User: The target is the bacterial Holliday junction branch migration subunit RuvA: MITFLQGTLAEKLPTVAVIDVQGIGYEALIPLSSYDKLPPVGQSVRLLTHLAIREDAHVLYGFNSVEERDLFRLLINNVSGIGPKTALNVLTGMSVNAFRIAVLAGDVKALAQISGVGKKTAERIVVELKDKFGKEPTMMVSGGAAPALGADDQKLKDAVQALVALEYKPSDAYEMVRGAMQKLGPNAQVEELLRASLKKGA
The starting binder is: SRRLKRKVRRKIRELRRRYRYYARLLRRARRKRRRSGDGDEIEWNSILIRLVIEELREIAKIIRLLVSLYRDL

Backbone model:
């Protein structure tokens, strides 16, 4: 079972990434939200994966986080009528946390806003996933902890999130904030980083 | 620019609407938990409450940053 790919990003398209791993190109289908987070072609990348084996194909799906992959697996394995395409649309349309809240709150209307999810499918999502979300996280990362973010990483994240709220692509927002951090130094406040990120030609 | 200022104002309004939505969910979930005699329903609402509080905190943080930006534009 292939659970991640780590190598050089060889190609990227809105729904596909190709990662060169020691001379082997692996194609992974990705949510549109992950495309926006990919680095430029030629840079290092680590992508979490799910291998789907069909009668006629082996398909890799790629994700930027464990939470996204776990939700993808939960949807395709537990909700009748949801396949990989619809599960990718869920990840494009809602954050994992917003999705869990909508399910626990029974908010069929919010779920039905997702492309490929109608009212009946949204109702099925609530019915079939409420017990999974209403007890304990079943697929949360507990033993494979990534390092905790430091204070400067948190400032970066907060400024990036503000730019994303202003509709900048995540990869662009990240580079804008990194540029501002280099210019202003480590003691800059998040508000200063945000303002500096939006200046042009200064 | 004036275009950026209008966009920031629009996004602040959108985020405030999302904040109010989650604030209503929080109040509803707290009432349900207080009235419940069922241990599973209590746990379910406690999980929902935790998740909604986290979402409210993140939305509030973004609102504060955008309001600060709006004042400087």
């Amino acid at each position: 079972m292939i659970t991640f790919l780590q190598g050089t990003l060889a190609e990227k398209l809105p729904t596909v990434a190709v990662i060169d791993v020691q001379g082997i190109g692996y194609e992974a289908l990705i949510p549109l939200s992950s495309y926006d987070k990919l680095p430029p072609v030629g840079q290092s990348v680590r992508l979490l994966t799910h291998l789907a084996i069909r009668e006629d194909a082996h398909v890799l799906y790629g994700f930027n986080s464990v939470e996204e992959r776990d939700l993808f697996r939960l949807l395709i394995n537990n909700v009748s009528g949801i396949g990989p395409k619809t599960a990718l649309n869920v990840l494009t349309g809602m954050s994992v946390n917003a999705f869990r809240i909508a399910v626990l709150a029974g908010d069929v209307k919010a779920l039905a806003q997702i492309s490929g999810v109608g009212k009946k499918t949204a109702e099925r999502i609530v019915v079939e996933l409420k017990d999974k979300f209403g007890k304990e996280p079943t697929m949360m990362v507990s033993g494979g902890a990534a390092p905790a973010l430091g204070a400067d990483d948190q400032k970066l994240k907060d400024a990036v999130q503000a730019l994303v709220a202003l509709e900048y692509k995540p990869s662009d927002a990240y580079e804008m904030v990194r540029g501002a951090m280099q210019k202003l130094g480590p003691n800059a406040q998040v508000e200063e980083l945000l303002r500096a990120s939006l200046k042009k030609g200064a | 620019s004036r275009r950026l200022k209008r966009k920031v104002r629009r996004k602040i309004r959108e985020l405030r609407r999302r904040y109010r939505y989650y604030a209503r969910l929080l109040r509803r979930a707290r009432r349900k938990r207080r009235r419940s005699g069922d241990g599973d329903e209590i746990e379910w609402n406690s999980i929902l409450i935790r998740l909604v509080i986290e979402e409210l905190r993140e939305i509030a943080k973004i609102i504060r940053l955008l309001v600060s930006l709006y004042r400087d534009l």
Where do they meet?

Model: Two binder helices lie across the target's I101, L104 and A105, the neighboring stretch from K130 to K135, and a helical surface that includes D158, A162, L166, V190 and L198. The structures and binding effects discussed here may be plausible, but all are computed and none is measured. Each variant is compared with the parent sequence, the best design up to that point.

User: The binder's E58 sits near the like charge of the target's D158, while I62 grazes Q161, A162 and A165. What does E58N/I62N do?

Model: It is predicted to weaken binding greatly. Neither asparagine holds a steady contact. Any relief of charge repulsion may be outweighed by losing nonpolar bulk at 62, or by asparagine's poor fit in helices.

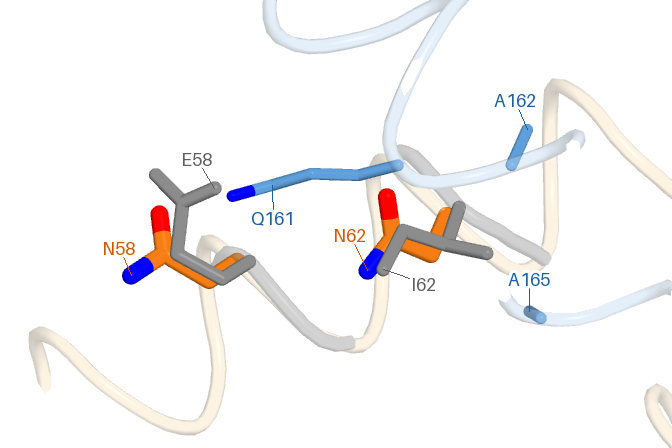
E58N/I62N near the target's Q161, A162 and A165, with old side chains gray, new ones orange and target residues blue. Dashes in these pictures mark polar contacts in a single prediction; a bond that most other predictions lack is treated as absent in the text.

User: In Y21Q/E43Q, the old tyrosine packs against and hydrogen-bonds to the target's D107, and the glutamate brushes G134 and K135. How does it fare?

Model: It ranks lower. Q21 has no lasting contact, and Q43 only skims G134. Losing the ring and its hydrogen bond is a plausible cause, though the replacements are not separated.

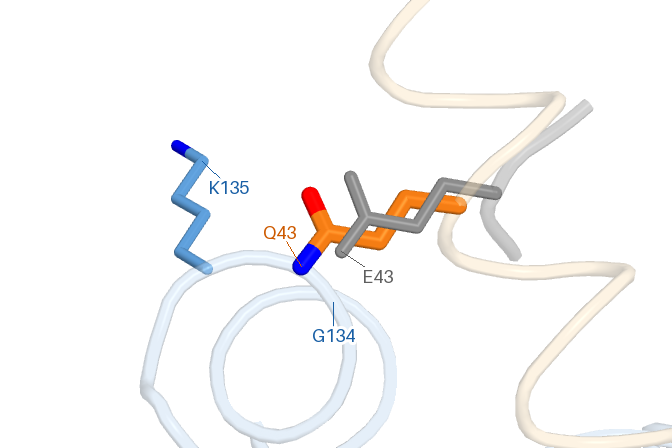
E43Q beside the target's G134 and K135.

User: What about E58T/K61Y? The binder's K61 lies against the target's D158 and forms a salt bridge with it, with E58 close by.

Model: This variant underperforms badly in silico. Y61 packs on D158 and hydrogen-bonds to it, T58 grazes Q161, and the binder's L65 loses A162. The bulky ring may disturb nearby packing, or losing E58 may be costly.

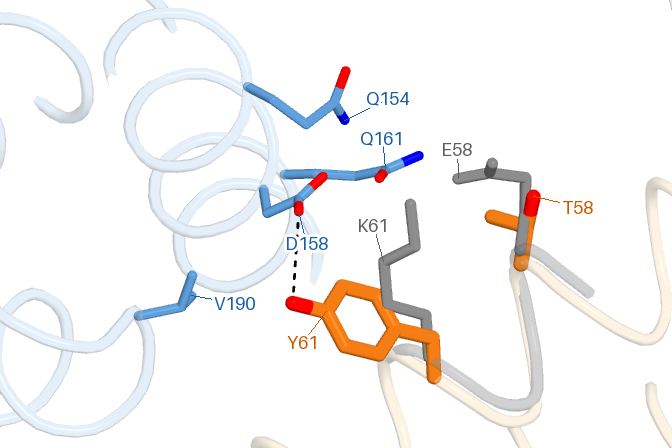
E58T/K61Y with the target's Q154, D158, Q161 and V190.

User: The binder's V52 rests on the target's I101, and L65 on D158, A162, V190 and E191. What happens with V52M/L65I?

Model: The variant is inferior by the score. M52 keeps I101, but I65 retains only D158 and V190. Isoleucine branches closer to the backbone than leucine and probably fills this space less well.

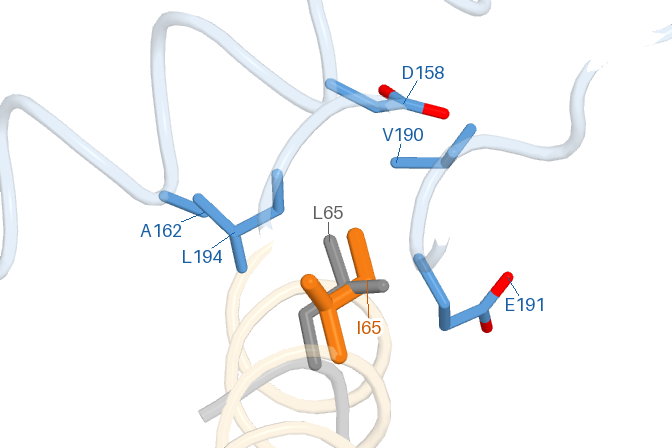
L65I among the target's D158, A162, V190, E191 and L194.

User: L4F/L48M changes a leucine that just reaches the target's L198 and another that nestles against I101, L104 and A105. What is the result?

Model: The rank is essentially unchanged, so the parent sequence stays. F4 packs against L166 and L198, and M48 keeps the leucine's partners. Flexible, nonpolar methionine seems an adequate substitute, although a gain and a loss could be cancelling.

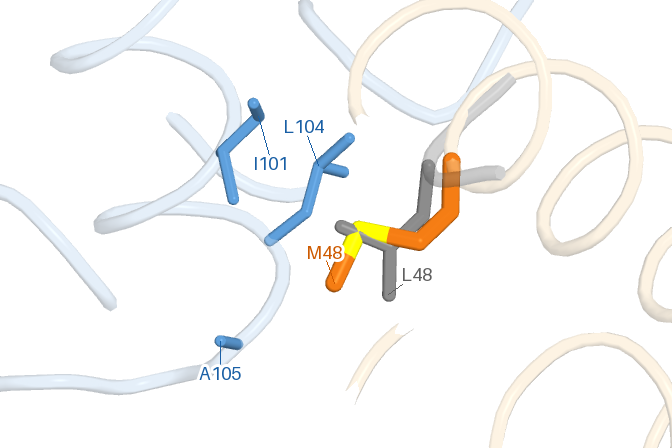
L48M against the target's I101, L104 and A105.

User: The binder's L51 lies on the target's R100 and I101, and L66 on L166. How does L51N/L66Y compare?

Model: It is predicted to destabilize the complex severely. No reliable binding arrangement emerges, so new contacts cannot be described. A small polar group at 51 could forfeit hydrophobic packing, and a ring at 66 could crowd the interface.

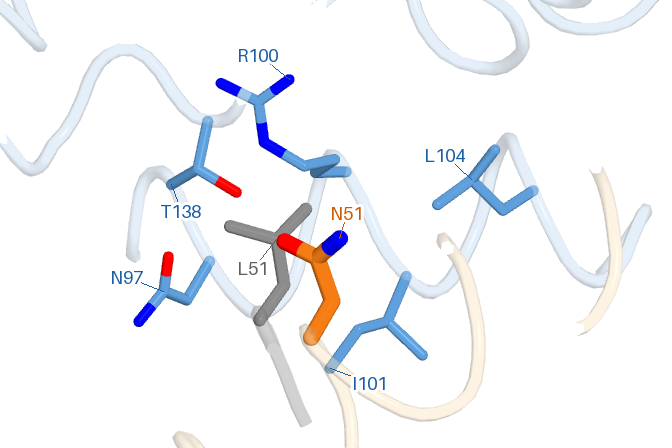
L51N with the target's N97, R100, I101, L104 and T138.

User: And V8T/I47T? The binder's V8 touches the target's L166, while I47 lies along G134 and K135.

Model: The score is about level. T8 draws back from L166, while T47 packs on L104 and hydrogen-bonds to the backbone of G134. Threonine keeps the branched shape at both positions, and the new bond may offset lost packing.

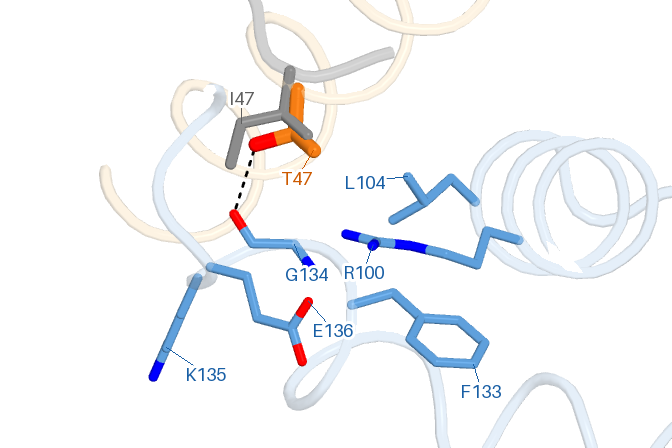
I47T near the target's L104, F133, G134 and K135.

User: L48R/L51M alters both leucines on the target's I101, with L48 also meeting L104 and A105, and L51 meeting R100. What follows?

Model: Binding is predicted to weaken. M51 keeps its partners and adds N97 and V141, but R48 finds no stable contact. The binder's L25 also loses A105, and W44 loses L104. A charged side chain probably suits this nonpolar patch poorly, though M51 may contribute.

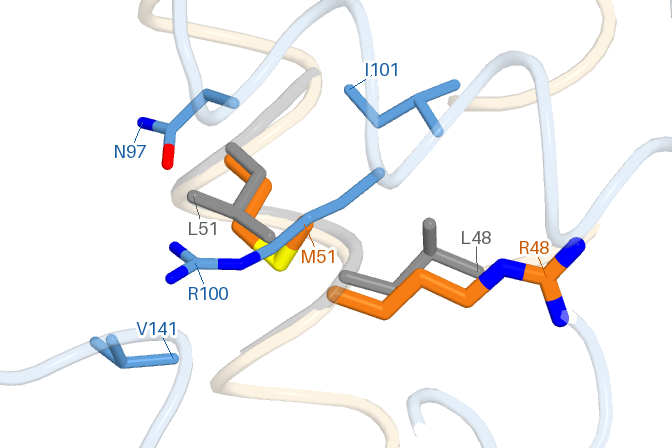
L48R/L51M near the target's N97, R100, I101 and V141, with the old binder overlaid on the new pose.

User: Consider E58Y/L65R. The binder's E58 neighbors the target's D158, and L65 sits among D158, A162, V190 and E191.

Model: That pair ranks far lower. R65 forms salt bridges with D158 and E191 and keeps V190 but loses A162, while Y58 hardly reaches Q161. Charge pairing may be a poor trade for leucine's fit, although this is also another large drop with E58 replaced.

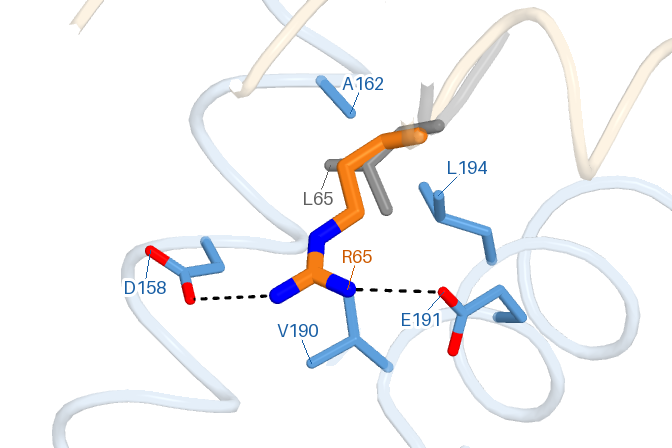
L65R among the target's D158, A162, V190, E191 and L194.

User: What does E43R/V52A do, given that the binder's E43 skims the target's G134 and K135, and V52 contacts I101?

Model: It performs about as well as the parent sequence in silico. R43 grazes G134 and A52 grazes I101. The binder's E55 leaves I101 as L25 moves onto it. Both replaced positions seem peripheral enough to tolerate change.

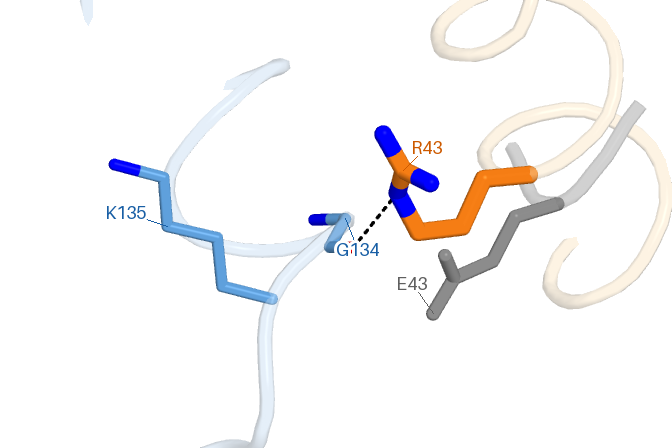
E43R beside the target's G134 and K135.

User: The binder's Y22 leans on the target's I101, and L51 on R100 and I101. How does Y22F/L51M rank?

Model: It ranks lower, although both new residues keep those partners. W44 loses its hydrogen bond to the backbone of the target's L104, but that also happens in the variants that tie. The contacts do not explain this result.

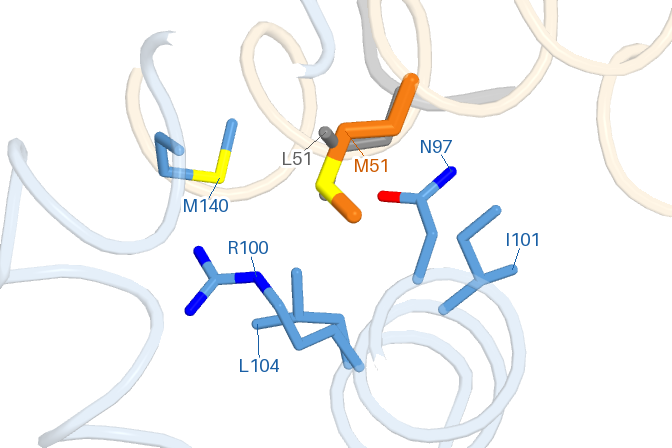
L51M with the target's N97, R100, I101, L104 and M140.

User: In L48Q/L65M, the first leucine covers the target's I101, L104 and A105, and the second D158, A162, V190 and E191. What is predicted?

Model: The complex is predicted to be strongly destabilized. Q48 holds only L104, and M65 loses E191. As with arginine, a polar group at 48 probably covers the hydrophobic patch poorly, and the altered fit at 65 may add to the cost.

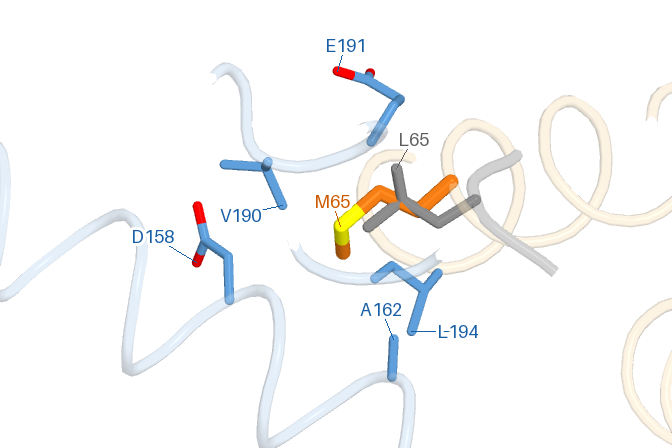
L65M among the target's D158, A162, V190, E191 and L194.

User: What about L4F/W44K? The binder's L4 grazes the target's L198. W44 packs on L104 and K130 and hydrogen-bonds to the backbone of L104.

Model: This variant outperforms in silico and becomes the parent sequence. F4 packs against L166 and L198, while K44 lies on D131 and G134 and forms a salt bridge with D131. The binder's I47 and R50 also gain E136, the latter through a salt bridge, and I62 packs on Q161. Removing the bulky tryptophan may let the nearby loop settle against the binder. F4 previously gave only a tie alongside L48M, but neither replacement is tested alone.

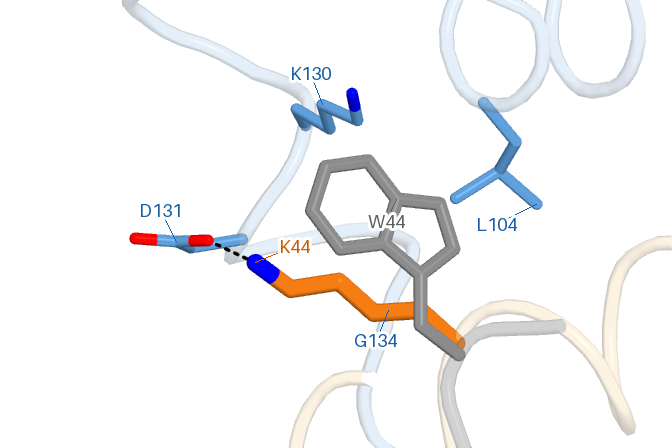
W44K with the target's L104, K130, D131 and G134.

User: On that parent sequence, L25 touches the target's A105, and K61 packs and pairs with D158. What does L25I/K61T do?

Model: It is predicted to strengthen binding, and both replacements join the parent sequence. I25 reaches I101 as well as A105. T61 still touches D158 without the salt bridge, and the binder's E58 no longer sits by that like charge. Fuller hydrophobic coverage and less repulsion could both help. The bridge evidently is dispensable here, so its loss alone is a doubtful explanation for E58T/K61Y.

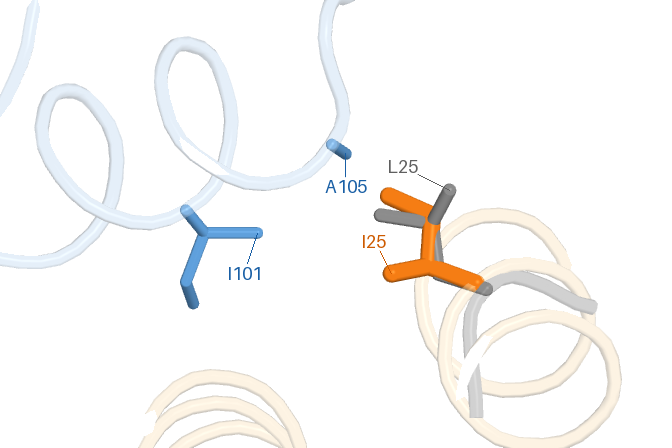
L25I against the target's I101 and A105.

User: Now the binder's D40 forms a salt bridge with the target's K135. K44, in this parent's model, lies on L104, G134 and the like-charged K130. How does D40K/K44Q fare?

Model: There is no appreciable change in rank, and the parent sequence stands. K40 forms a salt bridge with D131, while Q44 hydrogen-bonds to D131 and touches G134. One set of polar contacts appears to substitute for another.

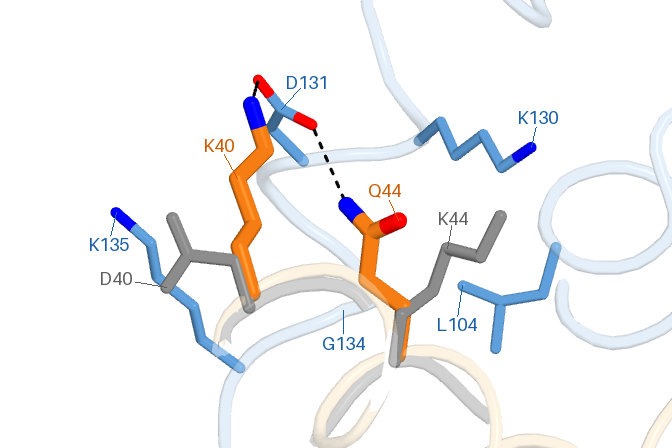
D40K/K44Q near the target's K130, D131, G134 and K135.

User: The binder's L48 still covers the target's I101, L104 and A105, and R50 pairs with E136. What comes of L48I/R50Y?

Model: It is inferior by the score. I48 keeps only L104, and Y50 gives up the salt bridge and merely brushes V141. The binder's I25 also loses A105, and L51 loses R100. Shape may matter at 48 as well as hydrophobicity, though the missing bridge could share responsibility.

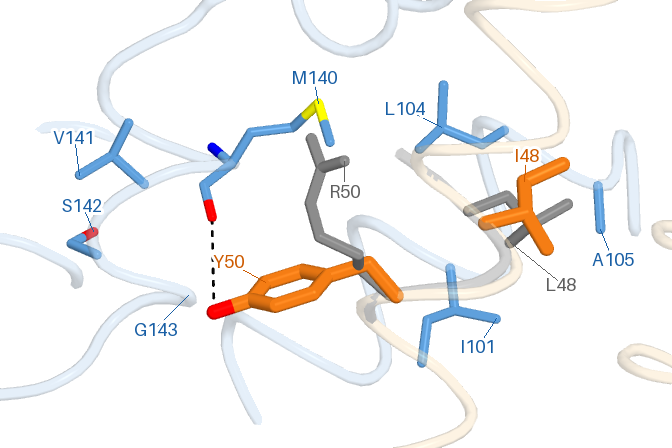
L48I/R50Y with the target's I101, L104, A105 and V141.

User: And E43R/K44Q? The binder's E43 now hydrogen-bonds to the backbone of the target's E136, with K44 on L104, K130 and G134.

Model: Predicted binding is much the same, so neither replacement is kept. R43 only grazes G134, and Q44 hydrogen-bonds to D131. That bond, with relief from the repulsion by K130, may balance the lost contacts.

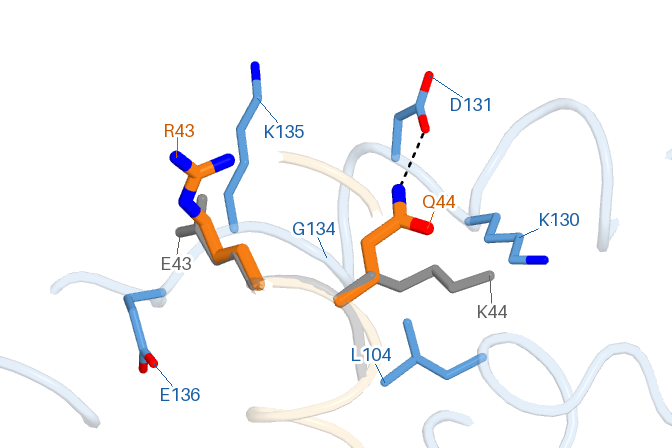
E43R/K44Q near the target's K130, D131, G134 and E136.

User: Which design ranks highest overall?

Model: The one carrying L4F/L25I/W44K/K61T, which outperforms the start in silico and has a confidently modelled interface: SRRFKRKVRRKIRELRRRYRYYARILRRARRKRRRSGDGDEIEKNSILIRLVIEELREIATIIRLLVSLYRDL

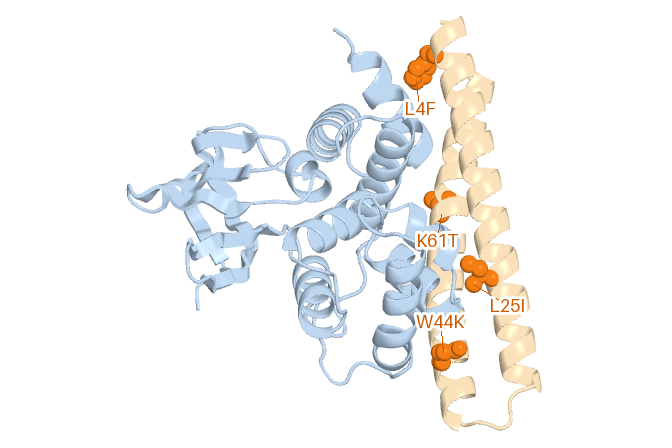
The final complex, with the target pale blue, the binder pale orange and side chains that differ from the start as orange spheres.

User: What does this target want from a binder?

Model: The predictions favor well-fitted nonpolar side chains in two regions, with the caveat that every replacement comes paired with another. The target's I101, L104 and A105 are covered by the binder's Y22, I25, L48 and L51. Position 48 suits leucine or apparently methionine, while variants with arginine, glutamine or isoleucine there rank lower. Leucine is the safest choice at 51.

The target's surface from A162 and L166 to V190 and L198 takes the binder's F4, L65, L66 and L69, with I62 alongside on Q161. Every variant replacing L65 underperforms, even one that adds salt bridges.

Around these regions, the predictions favor keeping Y21 by the target's D107, R50 by E136, and E58, which pairs with K157 in the final model. Lysine or glutamine suits 44, and compact threonine suits 61. Positions 8, 40, 43, 47 and 52 tolerate some change. The main things to avoid are polar or charged groups at the central leucines, and shape changes that give up their packing.